The starting design is an 81-residue minibinder with three helices, and its target is a UPF0033 domain-containing protein from Synechococcales, or possibly one domain of it.

Target sequence: MSGPSLDLRGTPCPVNFIRCKLTLEQMSSGDCLEVCLDRGEPEAMVLPGLRDAGHRVNCIDQTPDAITIEVICGG

Starting design: SNNSSDEAEKRRLIEVLVKTAIEVIKMYVRMKGGKLSDEEIEKIKKKLRASLEIVAREKGKEEIIDEAERRAFEVLEEYKQ

A model of the two together, with the target as the first chain:
Amino acid sequence: MSGPSLDLRGTPCPVNFIRCKLTLEQMSSGDCLEVCLDRGEPEAMVLPGLRDAGHRVNCIDQTPDAITIEVICGG
Amino acid sequence: SNNSSDEAEKRRLIEVLVKTAIEVIKMYVRMKGGKLSDEEIEKIKKKLRASLEIVAREKGKEEIIDEAERRAFEVLEEYKQ
């Protein structure tokens, strides 16, 4: 219930980032969002972008096709 | 009335989308290390418009696209060389 997830595989930049931001705007500081992204441009843009926006980002899984991150809402 | 609540939702979504679009623009500028070429500007505009359309349609608020796009594009023009 708390701790939503987003599957953004197949979702190009910057739609993937926008969806993360919209979801995080509805969350409280310390809440966790799990996000799955394509490798390459999505991971290169979204992870630093979320960190710059004040969120903590941890990689919790990687495959050749995808990366799964844990985003801790920074408020 | 219910229209008052719906208008508040539209305004909130517009502000979030504009703020996020500006953050996207700043990410592209940081990656480039400065000002953007005309070609880079046009690519970013296309990506932003397509993204805003998708998100606005999902929310049933397609009417907000023009305002969010206009405001984001004004910021993007400030980075043009």

Helix 1 supplies most of the interface. Its V16, T20 and V24 lie along a hydrophobic patch formed by target P14, F17, I18 and L22, while its M27 and Y28 meet target M45. Binder K19, E23 and R30 form salt bridges with target E25, K21 and D52, respectively. From helix 2, S51 rests on target P14 and V15, V55 touches target I18, and E58 pairs with target R19.

All structures and outcomes here are computed predictions, untested by experiment. Each step mutates the baseline, meaning the best design so far, and is compared with it.

What happens with V to D at position 16, S to W at position 51 and I to W at position 54?

Predicted affinity is about the same, so the baseline stays. Binder D16 loses valine's contact with target L22, W51 trades target P14 and V15 for I18, and W54 finds no steady partner. The binder shifts, breaking its salt bridge to target R19 but bringing its V24 against target I18, so gains may offset losses.

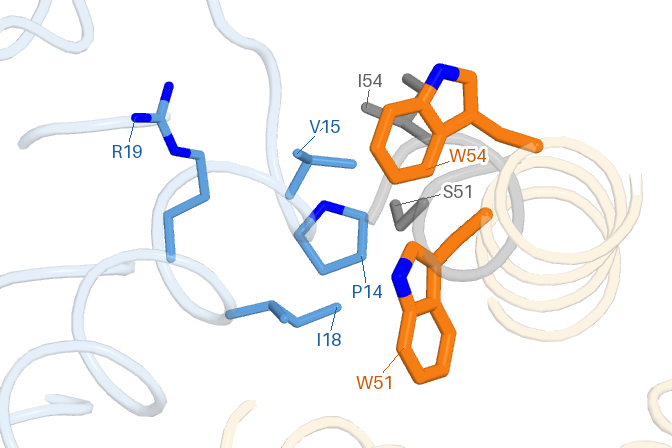
S to W at position 51 and I to W at position 54, with old side chains gray, new ones orange, and target P14, V15, I18 and R19 blue. Throughout, dashed lines are the polar contacts of just the one model drawn; some don't hold up in repeat predictions, and the text doesn't count them.

How does the binder fare with K to H at position 47 and I to M at position 54?

It is less likely to bind, by the model. Binder K47 grazes target C13, P14 and E41, whereas histidine grazes only P14. Binder M54 sits more firmly on target V15. Removing a positive charge near target E41 may be the cost, but neither mutation is tested alone.

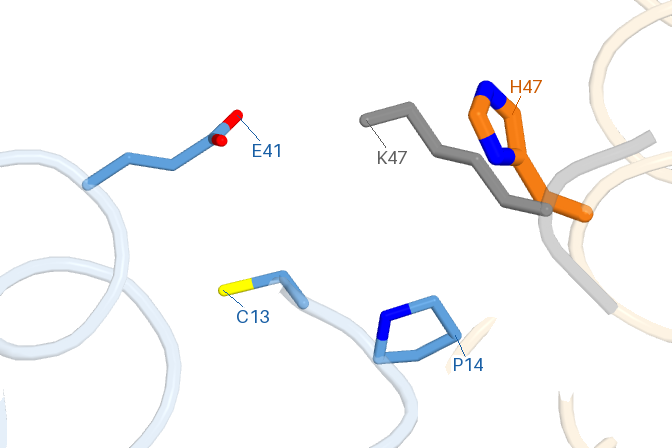
K to H at position 47, beside target C13, P14 and E41.

What about S to A at position 51 with Y to F at position 79?

Predicted binding hardly changes, and neither mutation is kept. Alanine touches target P14 and V15 just as serine does, suggesting that the hydroxyl is dispensable on this nonpolar surface. Binder position 79, in helix 3, has no steady target contact either way.

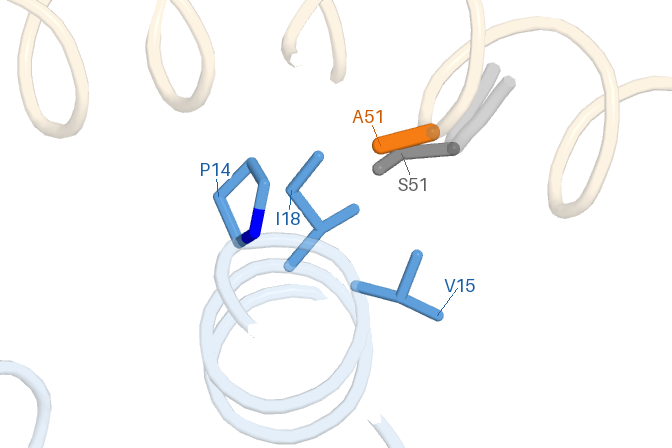
S to A at position 51, with target P14, V15 and I18.

What comes of E to G at position 7 and V to I at position 24?

Predicted affinity rises, and both mutations enter the baseline. Binder position 7 does not engage the target. I24 keeps valine's contacts with target P14 and F17 and also reaches I18, so its extra carbon plausibly fills the hydrophobic patch more completely. Binder V16 also picks up target E25.

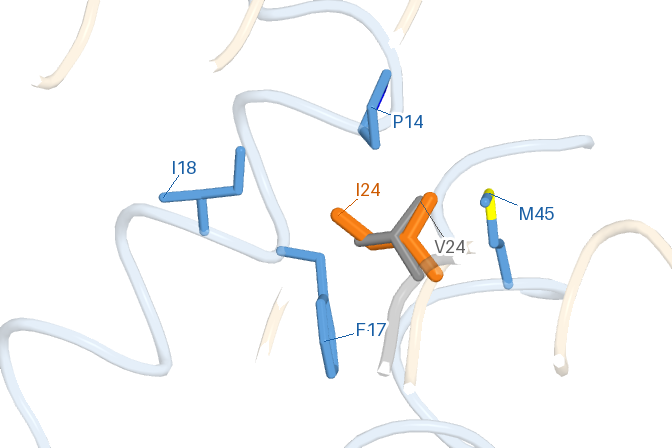
V to I at position 24, among target P14, F17, I18 and M45.

What is the effect of K to R at position 19, K to A at position 32 and S to A at position 51?

Together they are predicted to improve binding, and all are carried forward. In this baseline binder S51 touches only target P14, and alanine adds V15. Binder K19 has no steady partner by now, and arginine lies near the positively charged target K21, hardly an obvious benefit. Position 32 stays out of contact. No single mutation can take the credit.

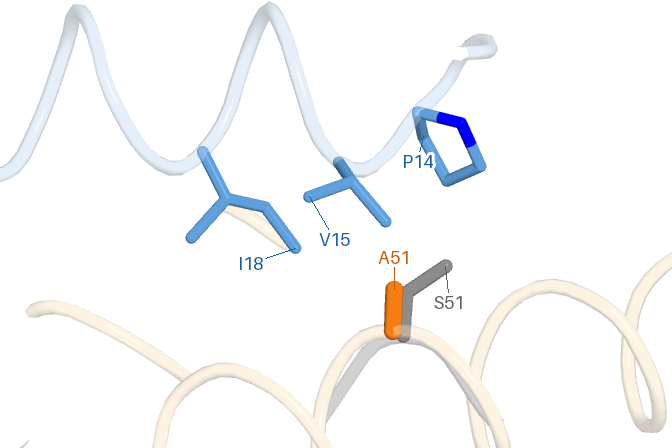
S to A at position 51, facing target P14, V15 and I18.

What if a step combines M to I at position 27, Y to V at position 28 and E to W at position 58?

Predicted affinity falls sharply, and the model can no longer place the binder reliably. In the baseline, binder M27 spans target F17, M45 and G49, Y28 leans on target M45, and E58 pairs with target R19. The shorter, branched replacements may fail to reach, and tryptophan cannot form the salt bridge.

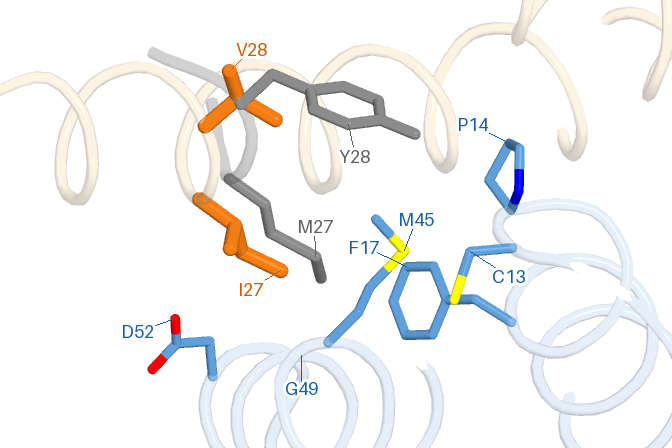
M to I at position 27 and Y to V at position 28, near target F17, M45 and G49.

How do R to D at position 12, L to K at position 13 and R to M at position 30 play out?

The design is far inferior by the score. Binder positions 12 and 13 lose their faint contacts with target E25 and L22, respectively, and M30 gives up the salt bridge to target D52. Binder V16 also comes off target L22. Helix 1 may be loosened at both ends of its binding face.

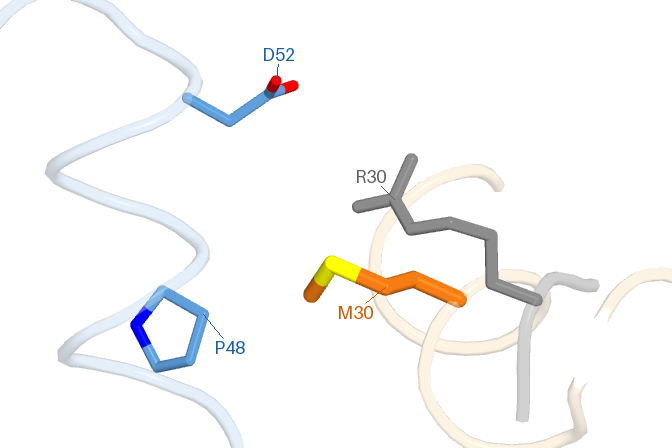
R to M at position 30, with target P48 and D52.

What follows from I to V at position 14, K to R at position 47 and E to K at position 63?

Predicted affinity holds roughly level, leaving the baseline in place. Binder R47 forms a salt bridge with target E41, where lysine only brushes target P14. The other mutated positions have no lasting contact. A new charge pair need not pay off, perhaps because water already solvates both partners well.

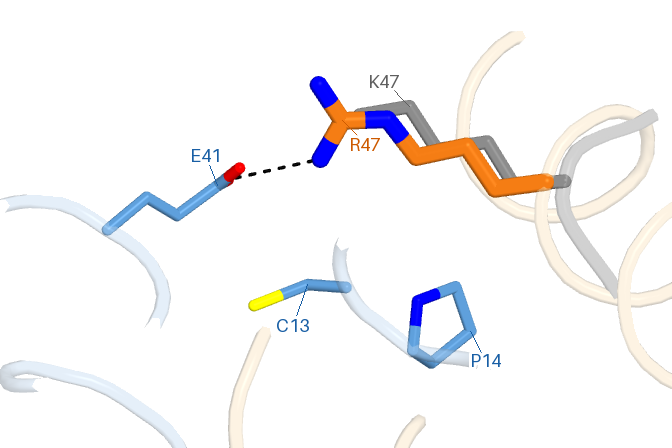
K to R at position 47, alongside target C13, P14 and E41.

What does I to V at position 24 do on its own?

It is predicted to impair binding. Valine still touches target P14 and F17 but falls short of I18. This reversal isolates position 24 and supports isoleucine as a source of the earlier gain.

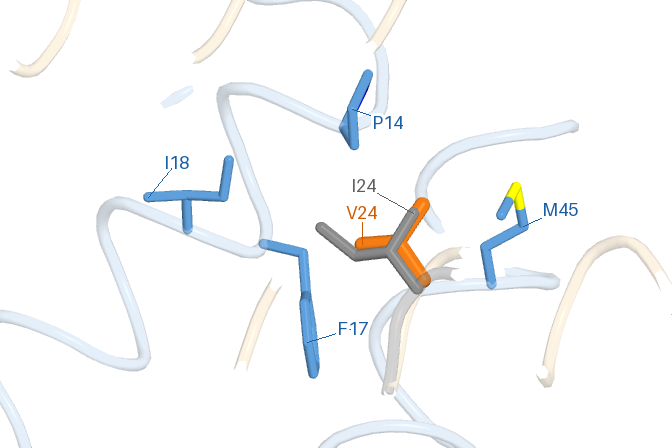
I to V at position 24, with target P14, F17, I18 and M45.

And I to V at position 24 together with R to M at position 30 and E to Q at position 58?

Predicted affinity falls. Binder V24 loses target I18, M30 loses the salt bridge to target D52, and neutral Q58 only skims target R19. Since valine alone already hurts, the cost of removing the charge pairs remains uncertain.

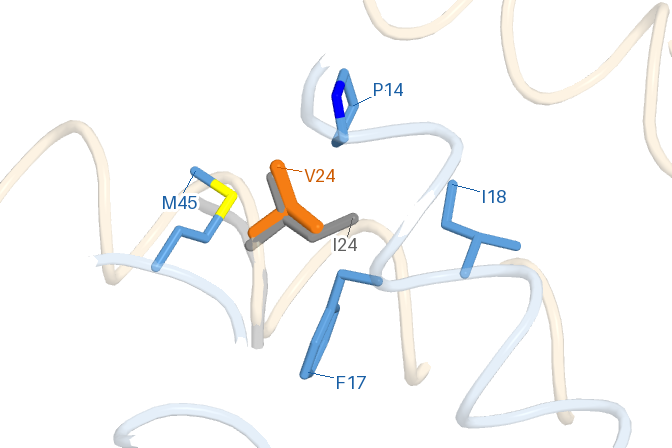
I to V at position 24, set against target P14, F17, I18 and M45.

Where do R to K at position 19, E to W at position 23 and Y to L at position 28 lead?

The binder is much less likely to bind, by the model. Its W23 keeps target F17 and adds G49 and A53, but forfeits the salt bridge with target K21. Binder L28 loses target M45, and K19 has no steady partner. The added tryptophan surface apparently cannot make up for the rest.

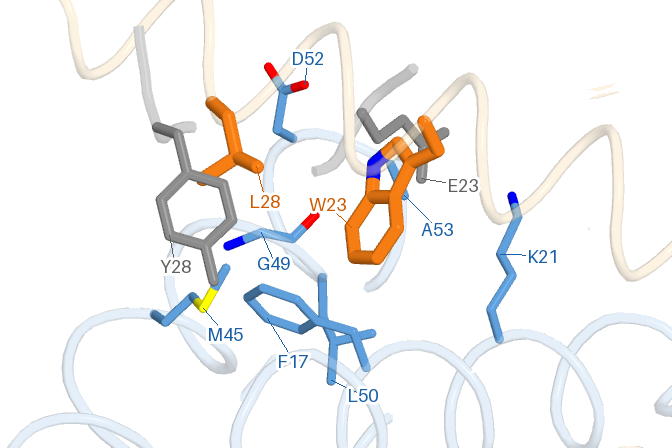
E to W at position 23 and Y to L at position 28, near target F17, K21, M45, G49 and A53.

What does I to A at position 41 bring?

The design is superior by the score and becomes the baseline. Neither residue at this helix 2 position steadily touches the target, so the contacts do not explain the gain. An adjustment in how the binder's own helices fit together is one possibility.

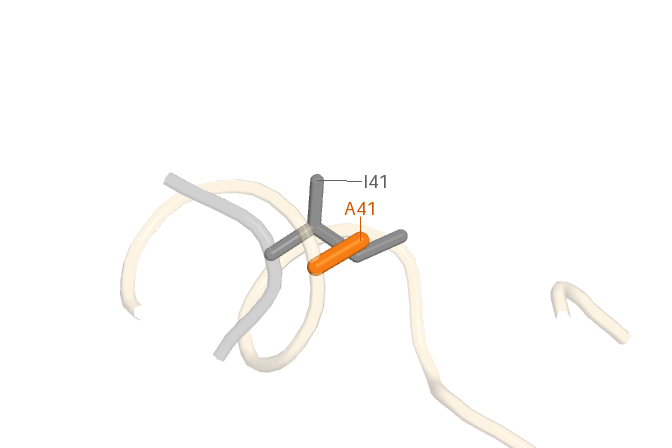
I to A at position 41, with no target residue near enough to draw.

How about V to L at position 16, I to V at position 24 and K to E at position 46?

Predicted affinity falls steeply. Binder L16 retains target L22 and E25, position 46 remains unengaged, and V24 again loses target I18. That loss probably contributes, but the contacts do not show why the drop exceeds the one for valine alone.

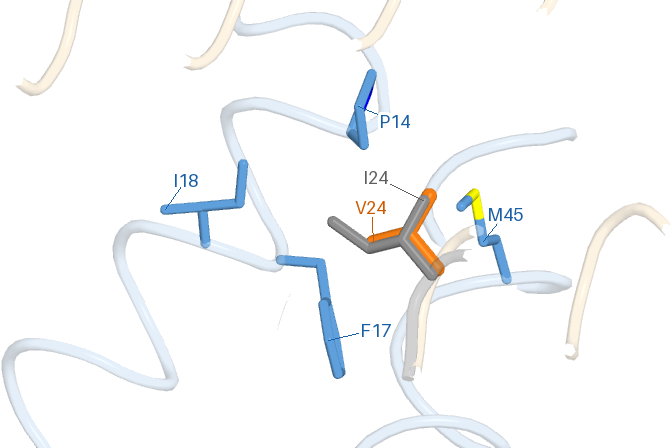
I to V at position 24, shown with target P14, F17, I18 and M45.

What happens with E to P at position 62?

The binder is about as likely to bind, by the model, and the mutation is not kept. This helix 3 position has no steady target contact before or after. Proline often disrupts helices, but it seems tolerated here.

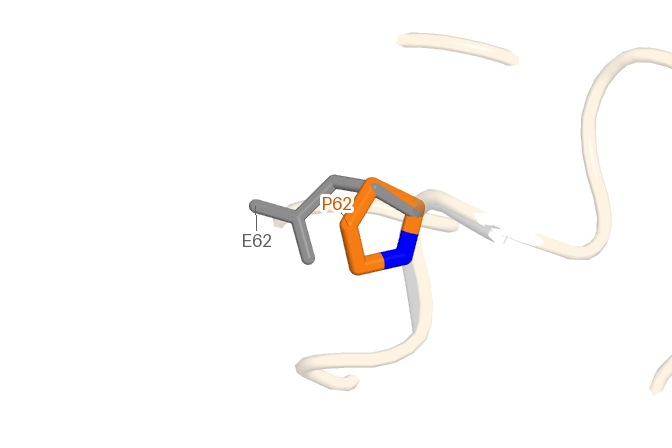
E to P at position 62, with no target residue in drawing range.

What is the result of L to M at position 17?

It is predicted to impair binding. Methionine keeps leucine's contact with target L22 and adds I18, but binder R19 loses both its proximity to target K21 and the salt bridge it now has with target E25. The longer side chain may nudge helix 1, exchanging one contact for another.

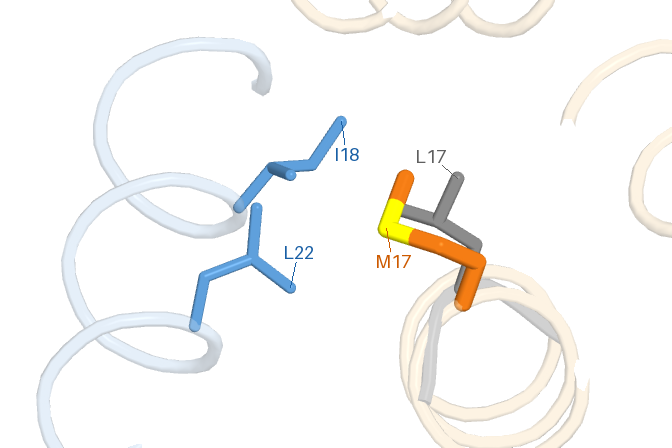
L to M at position 17, beside target I18 and L22.

How does the design respond to T to F at position 20, V to I at position 55 and K to W at position 59?

It is inferior by the score. Binder F20 keeps target I18 and K21 but leaves F17 for L22 and E25. Binder I55 stays on target I18, and W59 settles onto target L22. Meanwhile binder V16 and L17 lose their hold on the target, which suggests that the large rings crowd out existing contacts.

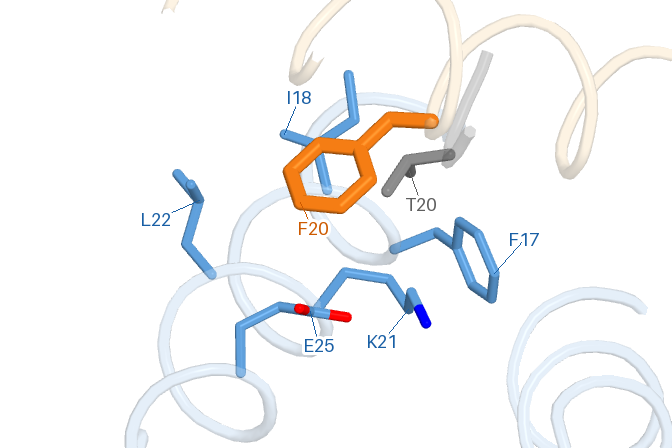
T to F at position 20, among target F17, I18, K21, L22 and E25.

What about R to E at position 19, I to W at position 24 and E to P at position 58?

Predicted affinity falls a long way, and no dependable binding arrangement emerges. Tryptophan may be too large for the space between target P14, F17 and I18. Binder E19 puts a negative charge where arginine pairs with target E25, and P58 cannot pair with target R19 and may distort helix 2. Any of these could contribute.

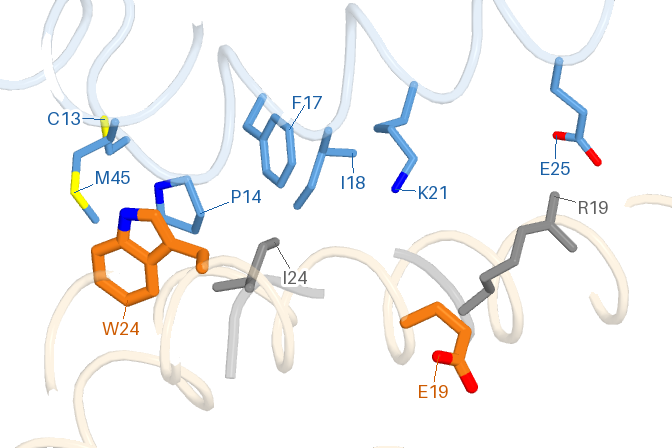
I to W at position 24 and R to E at position 19, with target P14, F17, I18, K21 and E25.

What does D to R at position 6 do?

Predicted binding is essentially unchanged, so the baseline stands. The charge is reversed near the start of helix 1, where neither side chain has a steady partner on the target.

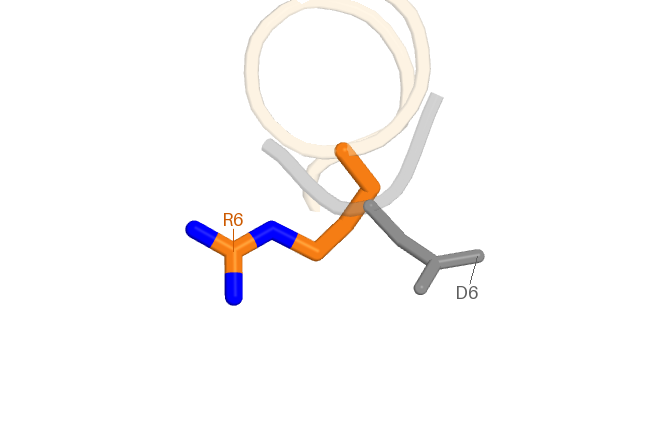
D to R at position 6, with no target residue close enough to show.

What comes of R to A at position 57 and E to L at position 69?

The design is about equal by the score, and neither mutation is adopted. These positions, in helices 2 and 3, make no lasting target contact, which probably explains why their charges can be spared.

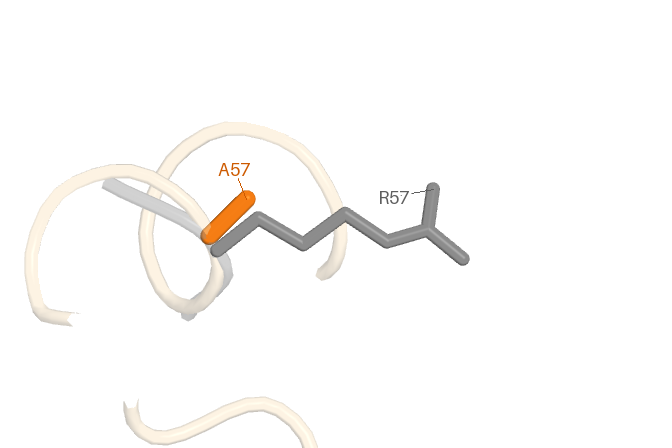
R to A at position 57, too far from the target for any of its residues to be drawn.

Which design comes out best overall?

It is the baseline reached with I to A at position 41. It also carries E to G at position 7, K to R at position 19, V to I at position 24, K to A at position 32 and S to A at position 51. It is far more likely to bind than the starting design, by the model, and its interface is predicted with confidence.

Final design: SNNSSDGAEKRRLIEVLVRTAIEIIKMYVRMAGGKLSDEEAEKIKKKLRAALEIVAREKGKEEIIDEAERRAFEVLEEYKQ

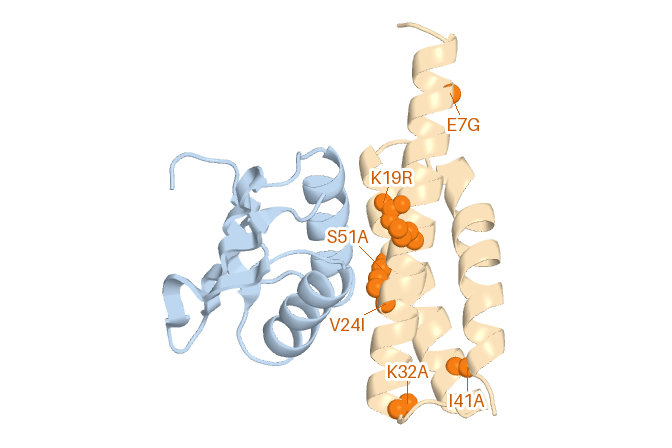
The whole final complex, with the target pale blue, the binder pale orange and the side chains that differ from the start as orange spheres.

So what does this target want from a binder?

The predictions favor closely fitted, mostly nonpolar side chains over target P14, V15, F17, I18 and L22. The clearest case is binder position 24, where isoleucine reaches target I18 and outperforms valine. Around it sit binder V16, T20 and L17, the last preferred over methionine, with A51, I54 and V55 contributing from helix 2. The long M27 and aromatic Y28 of the binder cover target M45.

Around that core, the favored design matches charges: binder R19 with target E25, binder E23 with target K21, binder R30 with target D52, and binder E58 with target R19. These binder residues are only mutated alongside others, so their individual worth is uncertain. Away from the interface, alanine is favored over isoleucine at binder position 41.

The predictions argue against combinations that put bulky aromatics at binder positions 20, 23 or 24, shorten the side chains at 27 and 28, or strip the charge from 30. They favor keeping the existing fit over adding contacts that displace it.